The target is a MADF domain-containing protein, and the starting design is an antibody Fv that sits mainly against its helices. The structures and binding outcomes here all come from prediction, not from experiment.

Target sequence: MSSKLFDTIEFLKSYEEHPCLWNKTIPDFHNRLKRDAAEEQLLPISGLANIKELHAKIRSIRGTYNQEVAKINKSMRTGSGTSDIYKPKLQWFSYADSFLRKNVDLNMQTESNLVS

Starting design: VH: DVQLQESGPSLVKPSQTLSLTCSVTGDPYLVVYWSWIRKFPGNRLEYMGFVKRSGHTFYNPSLKSRISITRDTSKNQYYLDLNSVTTEDTATYYCANLSLAYWGQGTLVTVSA VL: DIVLTQSPATLSVTPGNSVSLSCRASQSVGDLLHWYQQKSHESPRLLIKYADTLHSGIPSRFSGSGSGTDFTLSINSVETEDFGMYFCQQMLKMVYTFGGGTKLEIK

Residues are numbered sequentially along each chain. H: and L: mark the binder's heavy and light chains, and unprefixed residues belong to the target. CDR-H1 and CDR-H2 cover Ser14, Glu17, His18 and Pro19, with CDR-H1 also reaching Lys34 and Gln41. CDR-H3 and the light chain lie along the stretch from Glu40 to Ile51.

## Design 1: light-chain CDRs

L:Leu32→Gln, L:Met91→Ser and L:Val95→Pro together make predicted binding much weaker than at the start. L:Leu32 rested against Ala49 and L:Met91 against Pro44, while L:Val95 had no lasting contact. The variant cannot be placed reliably. Lost nonpolar contact or a proline-reshaped CDR-L3 could each be responsible.

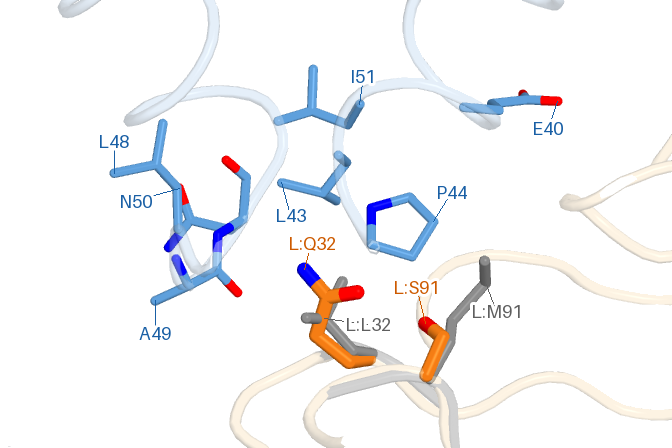
L:Leu32→Gln and L:Met91→Ser overlaid on the earlier pose near Pro44 and Ala49, with old side chains gray, new ones orange and target residues blue. In every panel, a dashed line is a polar contact in that particular model; only those that persist from model to model count as bonds in the text.

## Design 2: CDR-H3

With H:Leu98→Arg, predicted binding is far weaker. The leucine lay against Gln41 and Pro44, and with arginine no dependable pose emerges. This largely nonpolar site probably accommodates a charge poorly.

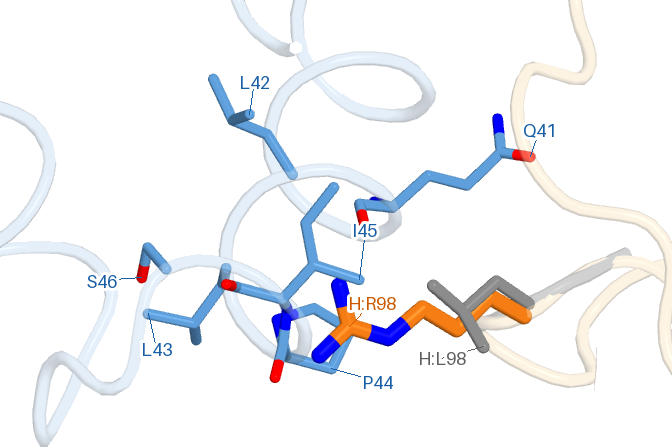
H:Leu98→Arg overlaid on the earlier pose beside Gln41, Pro44 and Ile45.

## Design 3: CDR-H1

H:Tyr33→Trp leaves predicted binding about the same. Tyrosine hydrogen-bonded to Glu17, His18 and the Ser14 backbone. Tryptophan keeps the Glu17 bond and the backbone bond to Gln41, and extends the packing to Ser14 and Leu42. Nearby, H:Arg53 and H:Ser54 gain hydrogen bonds to Glu17, but H:Lys52 loses its salt bridge there. The gains and losses seem to cancel.

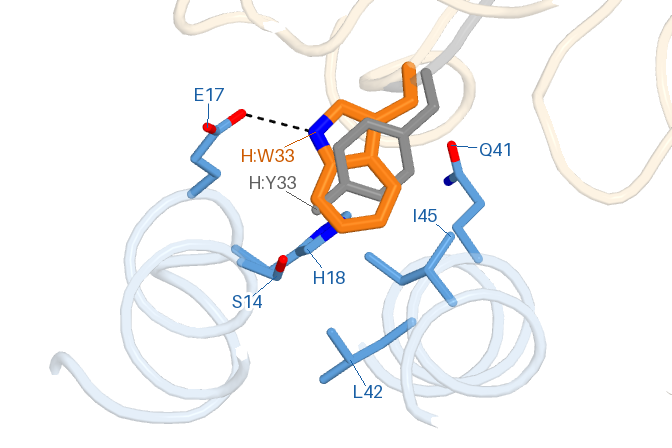
H:Tyr33→Trp among Ser14, Glu17, His18, Gln41, Leu42 and Ile45.

## Design 4: phenylalanines and tyrosines

Combining H:Phe58→Tyr, H:Leu98→Phe and L:Tyr96→Phe makes little difference to predicted binding. H:Phe98 keeps the leucine's partners and adds Ile45, L:Phe96 stays against Pro44, and H:58 remains out of steady contact. Nonpolar rings appear acceptable around Pro44, but the starting design remains the best so far.

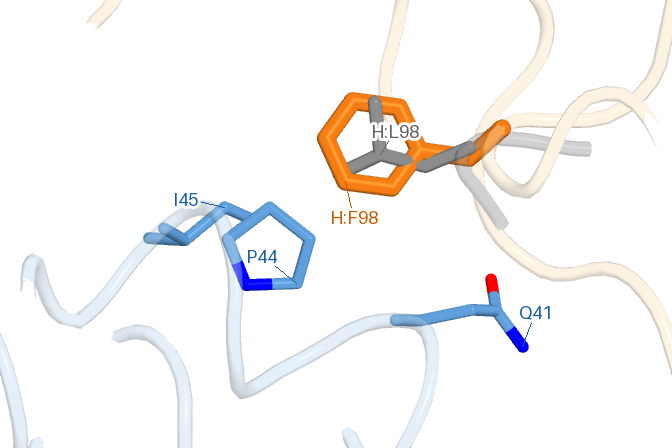
H:Leu98→Phe with Gln41, Pro44 and Ile45.

## Design 5: CDR-H2

Predicted binding is essentially unchanged by H:Ser54→Lys. Serine only grazed Glu17, whereas lysine forms a salt bridge with Glu16. An exposed ion pair may barely repay the water it displaces, and the mutation is not kept.

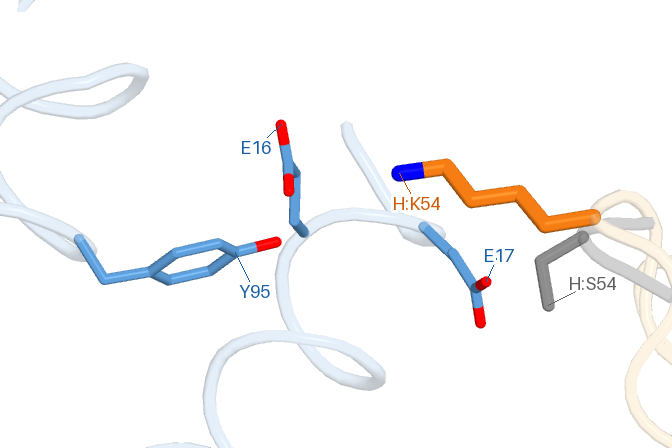
H:Ser54→Lys near Glu16, Glu17 and Tyr95.

## Design 6: both chains

The set H:Tyr33→Phe, L:Lys49→Ala and L:Tyr50→Lys is computed to be highly unfavorable, and the pose becomes uncertain. It removes the hydrogen-bonding hydroxyl at H:33, the framework salt bridge from L:Lys49 to Glu40, and the CDR-L2 ring that lay against Glu40 and Ile51. Their separate costs cannot be told apart.

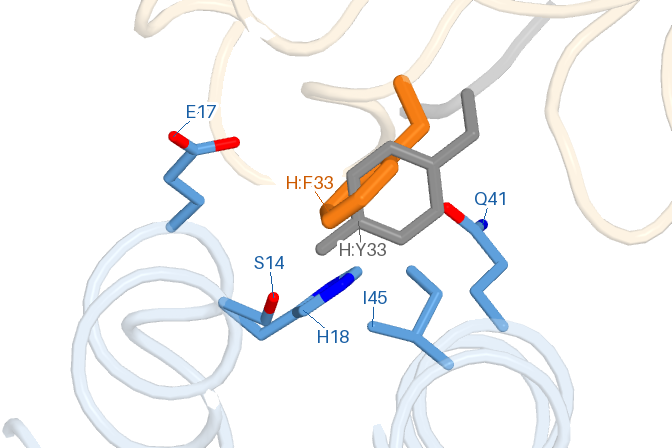
H:Tyr33→Phe amid Ser14, Glu17, His18, Gln41 and Ile45.

## Design 7: CDR-L1

L:Leu32→Ile is computed to be roughly neutral and is not adopted. Leucine sat against Ala49, which isoleucine only brushes, so close packing here seems to matter little.

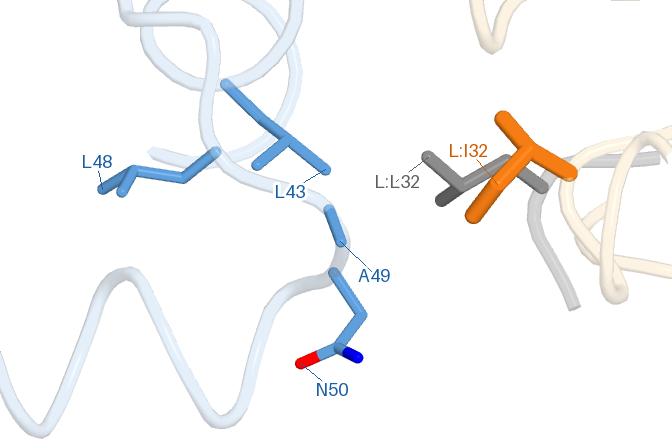
L:Leu32→Ile near Leu48, Ala49 and Asn50.

## Design 8: CDR-H1

With H:Tyr29→Trp, predicted binding is stronger, and this becomes the best design so far. Tyrosine lay against Pro19, yet tryptophan finds no consistent partner. Elsewhere, H:Val32 meets Glu17, H:Asn97 hydrogen-bonds to Gln41 and H:Ser99 bonds to the Glu40 backbone, while H:Tyr33 loses its bonds to Ser14 and Glu17. The ring's own contacts do not explain the gain, which may reflect a shift in how the Fv sits.

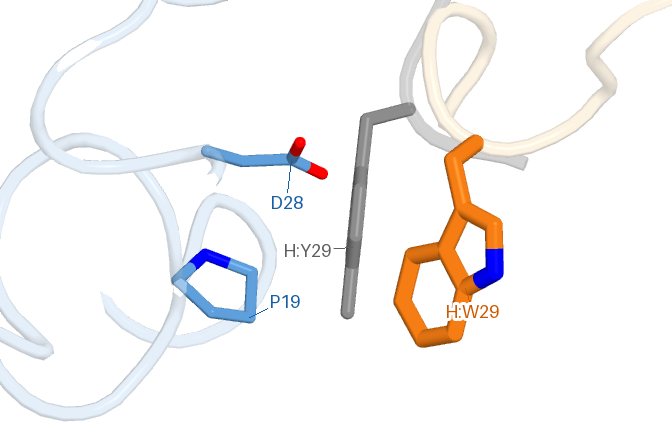
H:Tyr29→Trp near Pro19 and Asp28.

## Design 9: CDR-H3

Adding H:Asn97→Asp to the H:Trp29 design makes predicted binding much weaker. Asparagine hydrogen-bonded to Gln41, which aspartate hardly reaches. The swap removes a hydrogen-bond donor and probably leaves a negative charge poorly compensated.

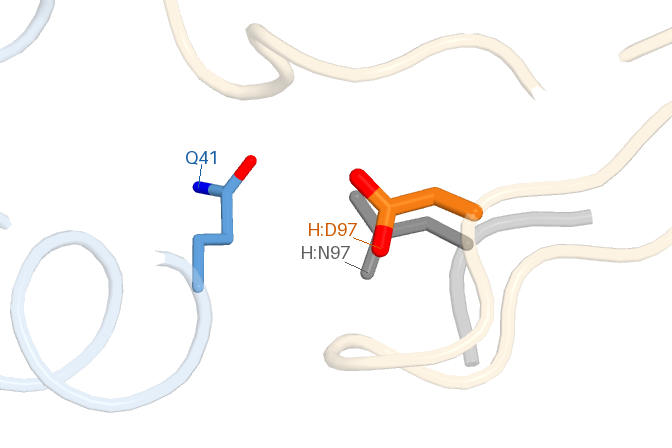
H:Asn97→Asp beside Gln41.

## Design 10: CDR-L3

L:Tyr96→Arg is computed to be strongly unfavorable. The tyrosine only skimmed Pro44 and Ile45 in the best design so far, yet arginine leaves the complex without a reliable pose. Since phenylalanine was tolerated in design 4, the likely problem is charge replacing a ring beside a nonpolar patch.

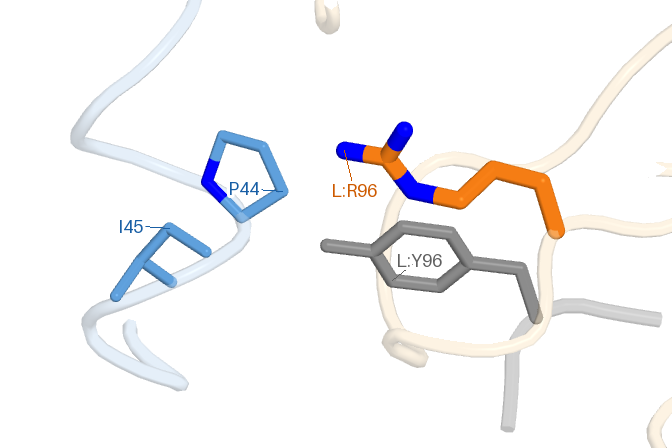
L:Tyr96→Arg beside Pro44 and Ile45.

## Design 11: CDR-H1 and CDR-L3

When H:Leu30→Ile, H:Tyr33→Ser and L:Leu92→Asn come together, predicted binding is far weaker. H:Leu30 touched Lys34 and made a backbone bond to Gln41, H:Tyr33 leaned on Gln41, and L:Leu92 lightly met Pro44 and the loop beyond it. No convincing pose survives. Losing the ring at H:33 is a plausible cause, though it is not isolated.

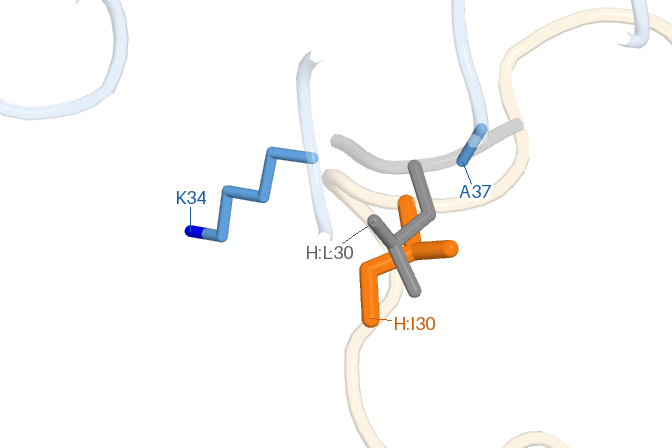
H:Leu30→Ile overlaid on the earlier pose near Lys34 and Ala37.

## Design 12: CDR-H1

H:Tyr33→Trp, now alongside H:Trp29, makes predicted binding stronger and gives the best design so far. In this background tyrosine packed only against Gln41. Tryptophan spans Ser14, Glu17, His18, Gln41, Leu42 and Ile45, with a hydrogen bond to Glu17 and a backbone bond to Gln41. H:Trp29 also settles onto Pro19, although the hydrogen bonds from H:Asn97 and H:Ser99 go. The same mutation was neutral in design 3, perhaps because the tyrosine it replaced there was already well engaged.

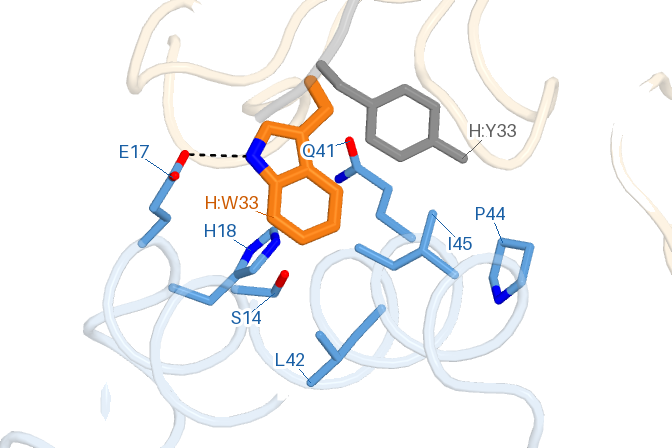
H:Tyr33→Trp with Ser14, Glu17, His18, Gln41, Leu42 and Ile45.

## Design 13: CDR-H1

On the double-tryptophan design, H:Val32→His is computed to be unfavorable. Valine touched His18 and bonded to Gln41 through its backbone. Histidine contacts Glu17 and His18 and bonds to the Glu17 backbone, but loses the Gln41 link. The larger, more polar ring may displace the loop.

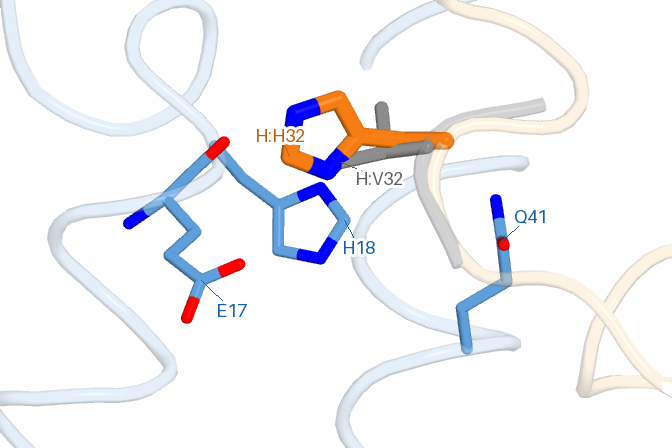
H:Val32→His among Glu17, His18 and Gln41.

## Design 14: light-chain CDRs

After L:Asp31→Phe, L:Lys93→Tyr and L:Tyr96→Gly, predicted binding is much weaker, with no trustworthy placement. L:Asp31 only grazed Ala49 and Asn50, and L:Lys93 had no steady partner. Removing the L:Tyr96 ring from Pro44 is the natural suspect, but the new aromatics could also interfere.

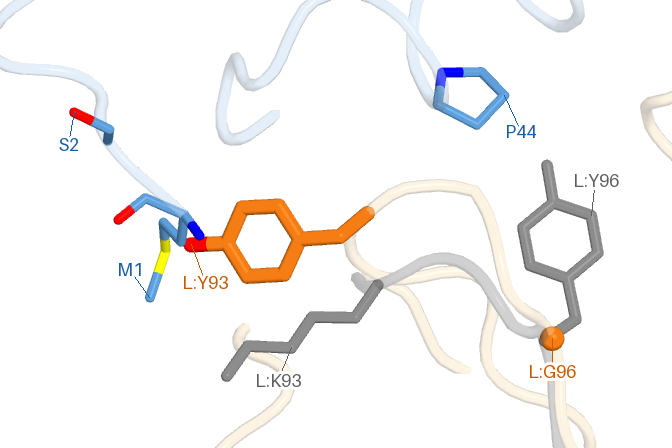
L:Lys93→Tyr and L:Tyr96→Gly overlaid on the earlier pose, with Met1, Ser2 and Pro44.

## Design 15: CDR-H1

H:Asp27→Glu is computed to be very unfavorable. Aspartate formed a salt bridge with Lys34, whereas glutamate merely brushes Leu33. H:Trp29 also leaves Pro19, and backbone bonds from H:Val32 to Gln41 and H:Ser54 to Glu17 disappear. The charge is unchanged, so side-chain length appears to matter.

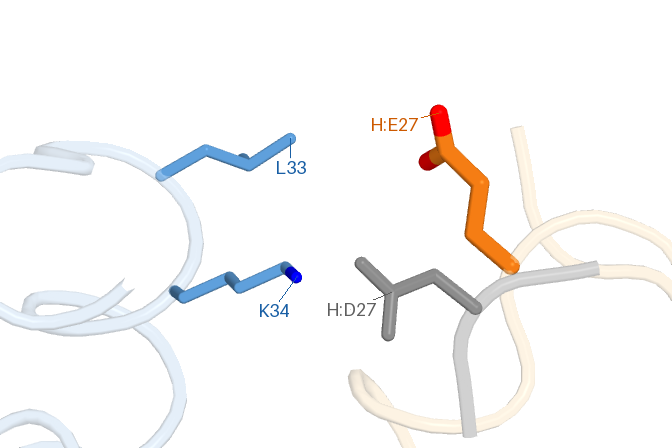
H:Asp27→Glu near Leu33 and Lys34.

## Design 16: CDR-H1 and CDR-H2

With H:Trp34→Leu, H:Arg53→Leu and H:Ser54→Lys, predicted binding is stronger, and all three pass into the best design so far. Positions H:53 and H:54 keep their backbone bonds to Glu17 and now pack against it. Lysine trades serine's side-chain bond to Glu17 for a salt bridge with Glu16. H:34 has no steady target contact before or after, and H:Val32 loses its bond to Gln41. Better coverage of Glu17 may help, but no single mutation can take the credit, and H:Lys54 alone was neutral in design 5.

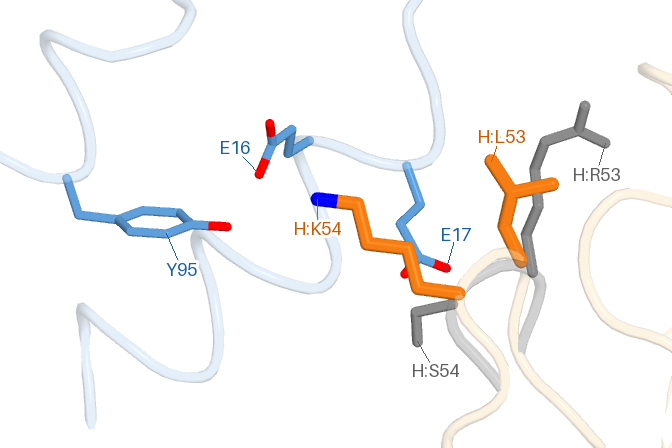
H:Ser54→Lys and H:Arg53→Leu near Glu16, Glu17 and Tyr95.

## Design 17: CDR-H1

H:Trp33→Leu makes predicted binding far weaker. Leucine retains the backbone bond to Gln41 but gives up the Glu17 hydrogen bond and all the ring's packing, from Ser14 across to Ile45. New contacts from H:Val32 and H:Lys52 do not compensate. Leucine is probably too small to span this site.

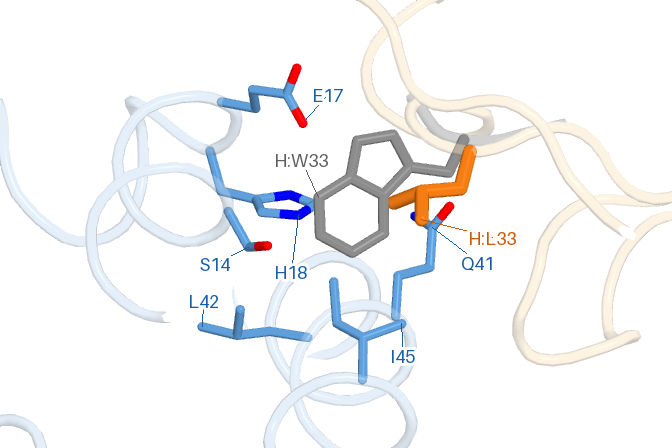
H:Trp33→Leu among Ser14, Glu17, His18, Gln41, Leu42 and Ile45.

## What this target wants

The best overall is design 16, carrying H:Tyr29→Trp, H:Tyr33→Trp, H:Trp34→Leu, H:Arg53→Leu and H:Ser54→Lys. Its interface is modelled with confidence, and its predicted binding is much stronger than the starting design's.

Final design: VH: DVQLQESGPSLVKPSQTLSLTCSVTGDPWLVVWLSWIRKFPGNRLEYMGFVKLKGHTFYNPSLKSRISITRDTSKNQYYLDLNSVTTEDTATYYCANLSLAYWGQGTLVTVSA VL: DIVLTQSPATLSVTPGNSVSLSCRASQSVGDLLHWYQQKSHESPRLLIKYADTLHSGIPSRFSGSGSGTDFTLSINSVETEDFGMYFCQQMLKMVYTFGGGTKLEIK

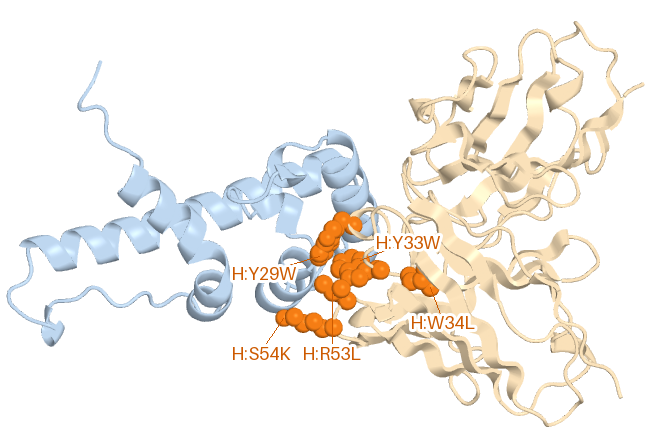
The whole final complex, with the target pale blue, the binder pale orange and side chains that differ from the start as orange spheres.

The predictions favor a large, hydrogen-bonding aromatic at H:33, bridging the Ser14–His18 and Gln41–Ile45 surfaces. Tryptophan does best there once H:29, beside Pro19, is also tryptophan. Around it they favor a short aspartate at H:27 for Lys34, a compact valine at H:32 and a neutral asparagine at H:97 for Gln41. Leucine at H:53 and lysine at H:54 suit the Glu16–Glu17 edge, though their benefit appears only as a set with H:Leu34.

Pro44 and Ile45 call for hydrophobic or aromatic side chains at H:98 and L:96. L:Lys49 and L:Tyr50 against Glu40, and L:Met91 against Pro44, are sensible to keep, although they were only changed in combinations. The models argue against arginine at H:98 or L:96, aspartate at H:97, a longer acid at H:27, histidine at H:32 and loss of the ring at H:33.